# Swapping nanobody residues against a CENP-V/GFA protein

The target is a CENP-V/GFA domain-containing protein from Agaricomycetes.

Target sequence: MTIKPITGHCLCGKVSYTIDAEHRGAGICHCEPCRRGSGAVYSLVIVVPRNSVTITGPSKEYLTDADSGKPAHRIFCPNCGSQIANNPDSDTSVTFIKAGTLDAEIRNTLKPEFEVYTDFRLPYINATYGEQYKRGKN

Starting nanobody, numbered sequentially along the chain: QVQLQESGGGLVQPGGSLRLSCAASGSISGANLVGWYRQAPGKQREPVAISVVGGRLMYAEPVKGRFTISRDNAQNKVYLQMNSLKPEDTAVYYCWLKLFGTSKESWGQGTQVTVSS

Structure prediction before any mutation:
Amino acid sequence: MTIKPITGHCLCGKVSYTIDAEHRGAGICHCEPCRRGSGAVYSLVIVVPRNSVTITGPSKEYLTDADSGKPAHRIFCPNCGSQIANNPDSDTSVTFIKAGTLDAEIRNTLKPEFEVYTDFRLPYINATYGEQYKRGKN
Amino acid sequence: QVQLQESGGGLVQPGGSLRLSCAASGSISGANLVGWYRQAPGKQREPVAISVVGGRLMYAEPVKGRFTISRDNAQNKVYLQMNSLKPEDTAVYYCWLKLFGTSKESWGQGTQVTVSS
Repeated sequence: MTIKPITGHCLCGKVSYTIDAEHRGAGICHCEPCRRGSGAVYSLVIVVPRNSVTITGPSKEYLTDADSGKPAHRIFCPNCGSQIANNPDSDTSVTFIKAGTLDAEIRNTLKPEFEVYTDFRLPYINATYGEQYKRGKN
Repeated sequence: QVQLQESGGGLVQPGGSLRLSCAASGSISGANLVGWYRQAPGKQREPVAISVVGGRLMYAEPVKGRFTISRDNAQNKVYLQMNSLKPEDTAVYYCWLKLFGTSKESWGQGTQVTVSS
């Protein structure tokens, strides 16, 4: 097992992060805030312990309402717009890292293990991955 | 691209000590990660010690308690103090870093450490 932290950065490089734990899996969210926030037709993330993440640089956060009834803190680079992470208040023990910002060595090897909000999956997205949840887990 | 130059390798008897130094051509205060890898003959290059931005230090299990990584951001130098050396520590040791905002790694050319009677 390597001691090398997981790393990633925004498009312009002004915001970077390290994660000093193994990630707990990858998943896909089809909810509207994830689509709007990322500008993509779904959001693929890895799940990591909140306390393993160090974000460095001039990041900002945007607070969104979530279907859980508790807000989510969406971390982004204000210079280039890249969405970095989502810190949900519904589970303060985890952070969801936007997989597109990961360095290639980890990003390219991910195997998504679950999808959430599959009721909102767009009809032209045909592949499915792992466990399927019509709404959030629970 | 930051250029890295190692020094301080050599031949040492089991139980001895060496201190490796790495001089960087640019600031290392902007590095997400700085550290040392090693490659023994016929083996893959492996991380040995990594200093994470924010002060966390990570060590491979075989070297814990024997090796200490440190850095001098003002002088752009990274050090590896190696104590209680064993024949199994024989390898080429590489200085390594990853700067903020890039996935690219910078490597030194390596310095040989040989632990033998």

Every structure and binding change here comes from a computational model of the interface, not from measurement.

## 1. How does Y59M rate: helpful, harmful or neutral?

Harmful, by prediction. The swap replaces an aromatic ring in the binder's CDR2 with a flexible chain. Neither version has a reliable placement on the target, so contacts cannot explain the drop. The starting sequence remains the template, the best design so far.

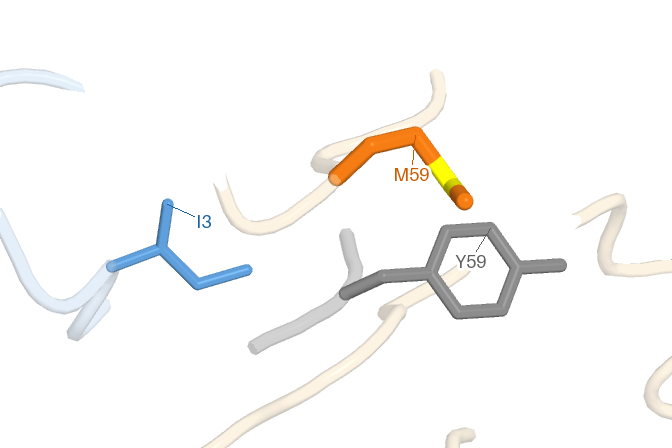
Y59M near target I3, with the old side chain in gray, the new one in orange and target residues in blue. Dashes in these pictures mark polar contacts in a single prediction; a bond that most other predictions lack is treated as absent in the text.

## 2. Is F100A worth making?

Probably, yes: a gain in binding is predicted. With this CDR3 phenylalanine cut back to alanine, the binder settles into a credible pose. A100 only grazes target S16, so the benefit may come from removing an obstructive ring. F100A joins the template.

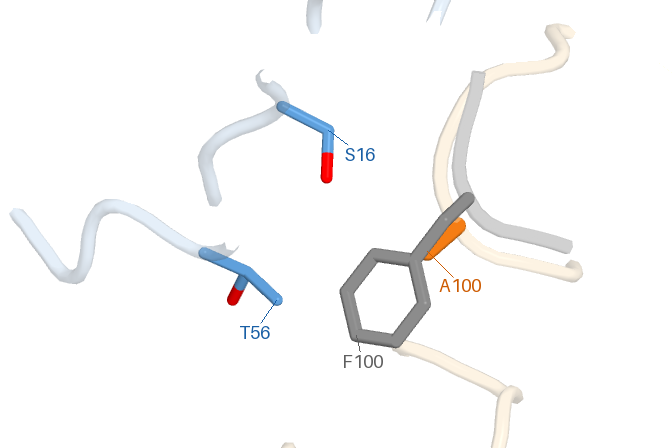
F100A beside target S16 and T56.

## 3. Does V52L do anything to binding?

Yes, it is predicted to strengthen it. In CDR2, V52 rests against target T18, while the longer leucine lies against target P5, whose nonpolar ring suits it. Binder G101 also gains a backbone hydrogen bond to target H9.

These gains apparently outweigh the losses: hydrogen bonds from binder N32 and R56 to target S16 and T54, respectively, and binder I50's contact with target K4. V52L is carried forward.

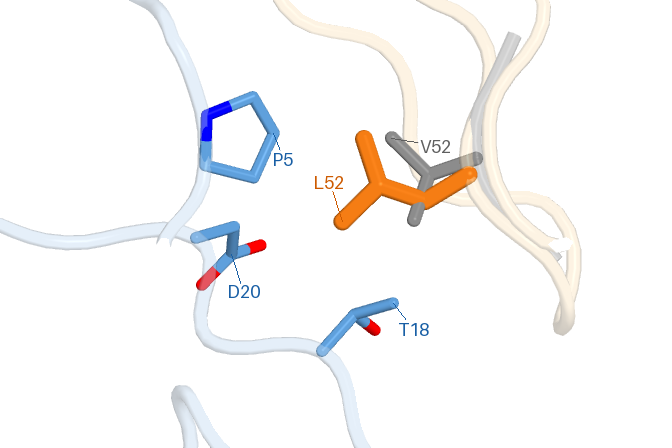
V52L with target P5, T18 and D20.

## 4. Is binding lost with G101P and S103M?

Yes, predicted binding declines steeply. In the template's CDR3, G101 makes its backbone hydrogen bond to target H9, and S103 brushes target H9 and D103. The variant has no dependable pose. Proline restricts the backbone and lacks an amide hydrogen, which could disrupt that bond, but the bulkier methionine may also contribute. Neither swap is kept.

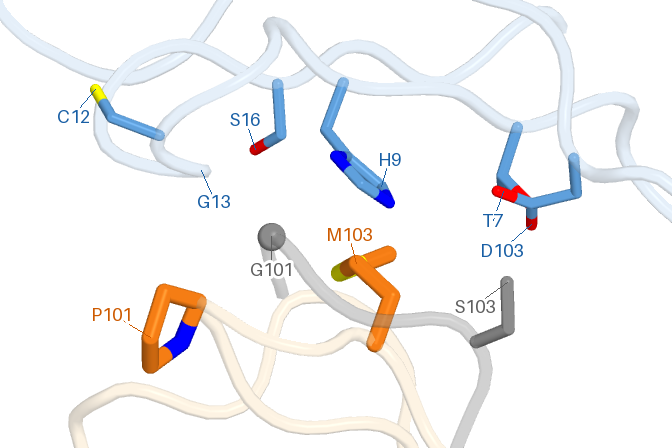
G101P and S103M amid target T7, H9, C12, G13, S16 and D103.

## 5. Would the binder do better or worse after R56Y and Y59F?

Much worse, the model says. In CDR2, R56 lies against target D20, forms a salt bridge with it and hydrogen-bonds to the backbone of target N51. Y59 only skims target I3. After the swaps, the binder cannot be placed with confidence. Losing arginine's positive charge is the likelier cause, though the pairing leaves that unproven. The template stands.

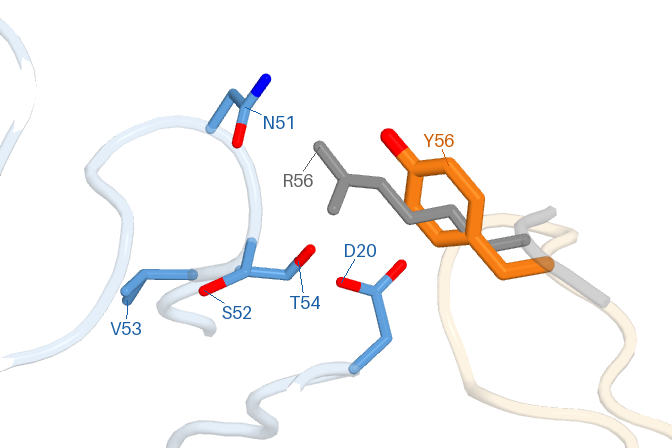
R56Y with target D20, N51, S52, V53 and T54.

## 6. Would the L52T variant bind more weakly than the template, or more strongly?

Probably neither; the predictions are roughly equal. The shorter, more polar threonine keeps only a light touch on target P5. Meanwhile, binder I50 and W96 meet target K4, and binder S103 hydrogen-bonds to target D103, which may offset the loss. With no clear gain, L52 stays.

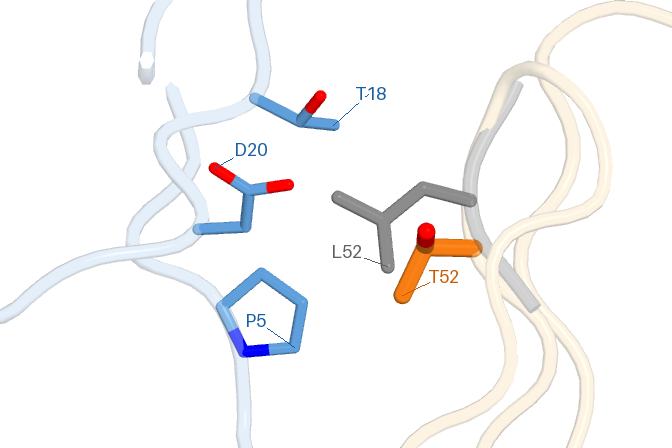
L52T near target P5, T18 and D20.

## 7. Do L33G and I50P help, hurt or make no difference?

They hurt predicted binding badly. L33 in CDR1 covers target P5, T7 and T18, and I50 in CDR2 sits against target I3 and P5. Glycine removes one hydrophobic side chain, while proline shortens the other and constrains its backbone. No convincing pose survives. Either swap could be responsible, and both are discarded.

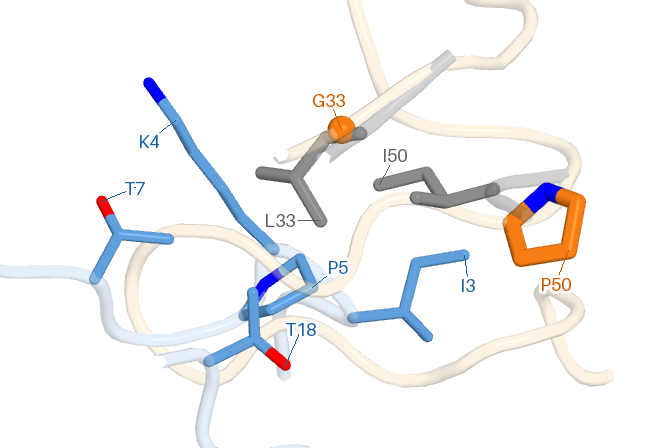
L33G and I50P, laid onto the earlier design's pose, with target I3, K4, P5, T7 and T18.

## 8. Are L52M and S103N worth a try?

Probably not; binding is predicted to fall sharply. In the template, L52 leans on target P5 and S103 lightly touches target H9 and D103. The variant loses any well-defined placement. Methionine is more flexible than leucine and asparagine is larger than serine, but the contacts do not explain so large a drop from such modest swaps. The template is unchanged.

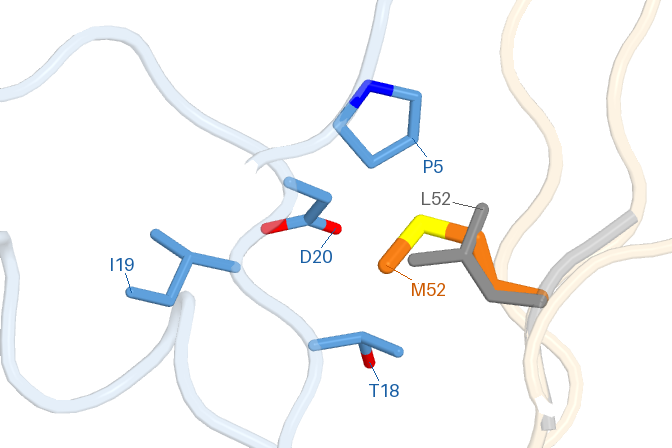
L52M alongside target P5, T18, I19 and D20.

## 9. Does G101L affect binding at all?

Yes, it weakens it greatly in the model. The binder's G101 holds target H9 through its backbone, and with leucine there the pose becomes uncertain. A branched, greasy side chain may fit poorly at this spot, or disfavor the loop shape that glycine allows. G101 stays.

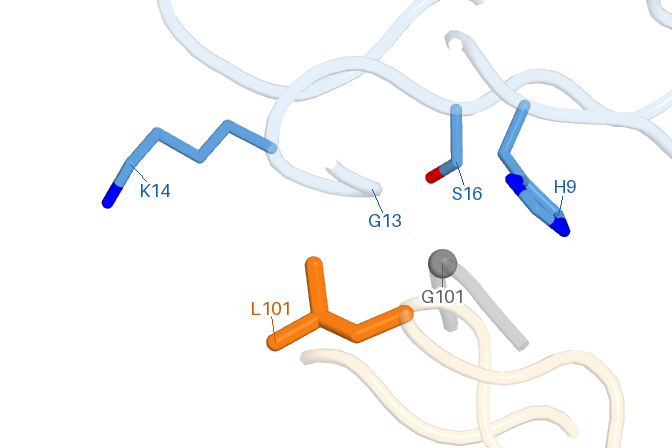
G101L with target H9, G13, K14 and S16.

## 10. Do V53P and K104E cost any binding?

No, a large gain is predicted. In CDR2, V53 only grazes target T18, T54 and T56, whereas proline sits firmly against T18. Binder A31 also gains contact with target T56, although binder N32 leaves target T18 and binder E105 loses its salt bridge to target K4.

Proline may hold the loop in a shape that fits these strand residues. CDR3 position 104 has no lasting target contact as lysine or glutamate, but the charge reversal could act indirectly, so the credit cannot be divided. Both swaps enter the template.

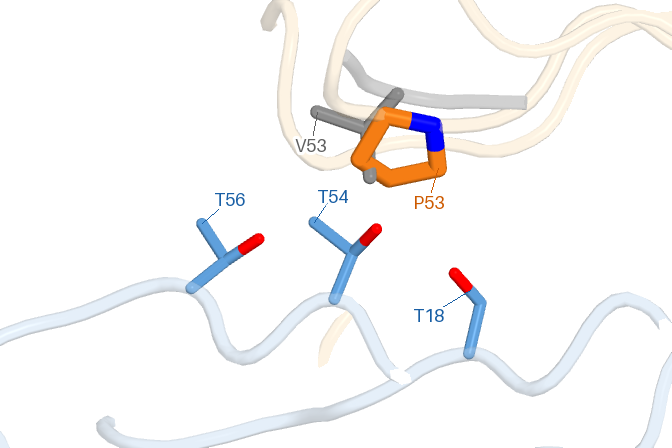
V53P facing target T18, T54 and T56.

## 11. Is binding better or worse with A31L?

Worse, according to the prediction. Alanine and leucine at this CDR1 position both touch target T56. With leucine, however, binder L33 loses target P5 and T7, and binder I50 loses target I3. The larger side chain seems to nudge the binder off its hydrophobic contacts. A31 is retained.

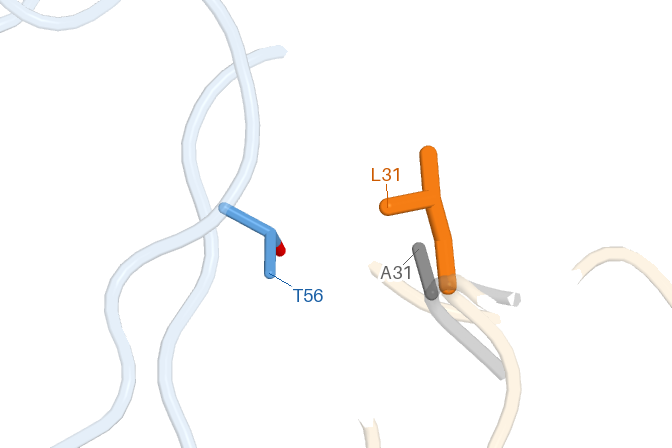
A31L next to target T56.

## 12. Would P53H with S103N bind more weakly or more strongly than the template?

More weakly, the model suggests. Histidine contacts target T56 in place of proline's T18, while binder A31 loses target T56 and binder L33 loses target T18. Binder N32 and L52 take up contact with T18 instead.

In CDR3, N103 trades serine's faint touch on target H9 for a hydrogen bond to target D103, and K98 goes from resting against target T7 to hydrogen-bonding with it. The new bonds apparently do not repay the rearranged packing, though neither swap is isolated. Both are dropped.

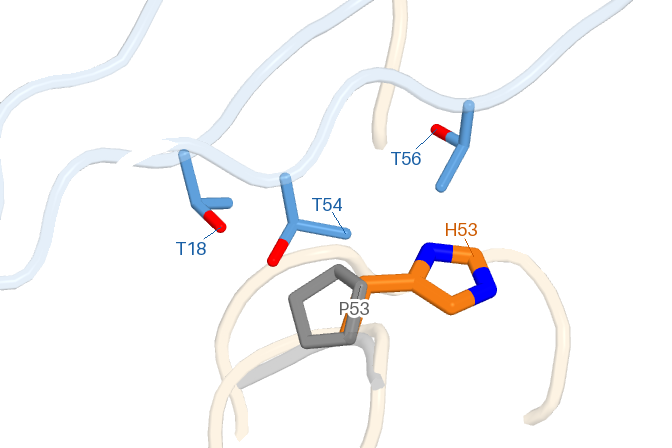
P53H with target T18, T54 and T56.

## 13. How do R56V and G101D rate: helpful, harmful or neutral?

Harmful, in the model. In this template, R56 contacts target D20 and S52, salt-bridges to D20, and hydrogen-bonds to target T54 and the N51 backbone. Valine keeps only a nonpolar contact with D20.

Binder D101 preserves the backbone bond to target H9 and adds contact with target G13, so glycine is not essential to that bond. Binder S103 gains hydrogen bonds to target H9 and D103, and binder K98 again swaps packing for a hydrogen bond at target T7. Losing arginine's polar network plausibly outweighs all this, but D101 may share the blame. The template stays as it is.

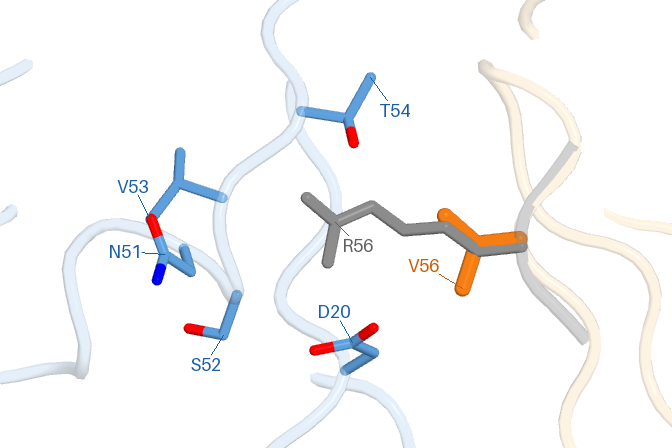
R56V near target D20, N51, S52, V53 and T54.

## 14. Is it worth adding A31T and M58Y?

Probably not; a large fall in binding is expected. Binder A31 sits against target T56, and M58 in CDR2 stretches across target I3, P5 and D20. With both enlarged, no trustworthy pose emerges. Threonine may crowd its spot, as leucine seemed to, or tyrosine's rigid ring may not fit where methionine bends. Neither is adopted.

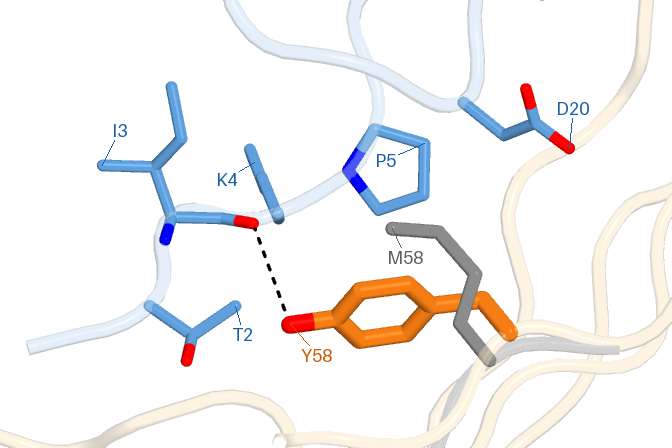
M58Y with target T2, I3, K4, P5 and D20.

## 15. Does L52T do anything to binding in the current template?

Yes, it is predicted to weaken it severely. L52 now contacts both target P5 and D20, while threonine merely brushes P5. Binder R56 loses its bond to the target N51 backbone, binder M58 loses target P5, and binder K98 loses its packing against target T7. Binder I50, W96 and E105 gain contacts with target K4, the last a salt bridge.

The same swap is neutral in design 6. With V53P and K104E present, leucine appears to support more of the interface, and the K4 contacts no longer seem to compensate. L52 stays.

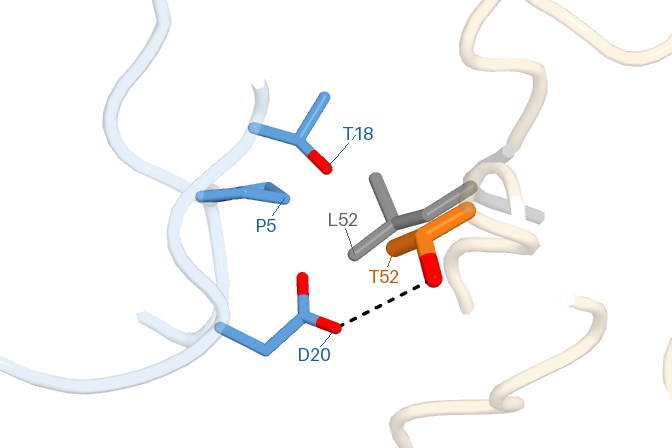
L52T beside target P5, T18 and D20.

## What this target wants from a binder

The best overall is design 10, which carries F100A, V52L, V53P and K104E. It has a confidently modelled interface and is predicted to bind far better than the start.

Final sequence: QVQLQESGGGLVQPGGSLRLSCAASGSISGANLVGWYRQAPGKQREPVAISLPGGRLMYAEPVKGRFTISRDNAQNKVYLQMNSLKPEDTAVYYCWLKLAGTSEESWGQGTQVTVSS

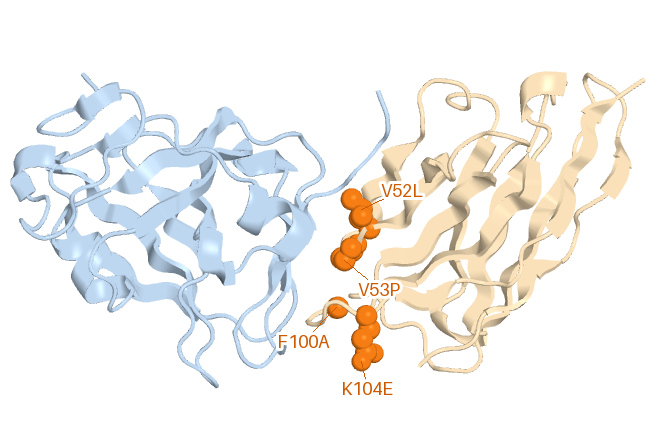
The final complex, with the target in pale blue, the binder in pale orange and side chains that differ from the start as orange spheres.

The predictions favor hydrophobic cover around target I3 and P5, supplied by binder L33, I50, L52 and M58, with framework P47 against target T2 and I3. The target's strand threonines seem to suit compact neighbors: binder A31 at T56 and binder P53 at T18.

Polar anchors complete the interface. Binder R56 offers a long, positive side chain to target D20, N51 and T54. Binder K98 lies along target T7 and salt-bridges to target D103, and the backbone of binder G101 bonds to target H9.

The predictions argue against bulk at binder positions 31 and 100, leucine at 101, and shortening L52 in the final design. Paired swaps also caution against removing R56 or the L33 and I50 side chains, or putting proline at 101. Extra hydrogen bonds do not rescue predicted binding in the designs that disturb the packing or the arginine anchor.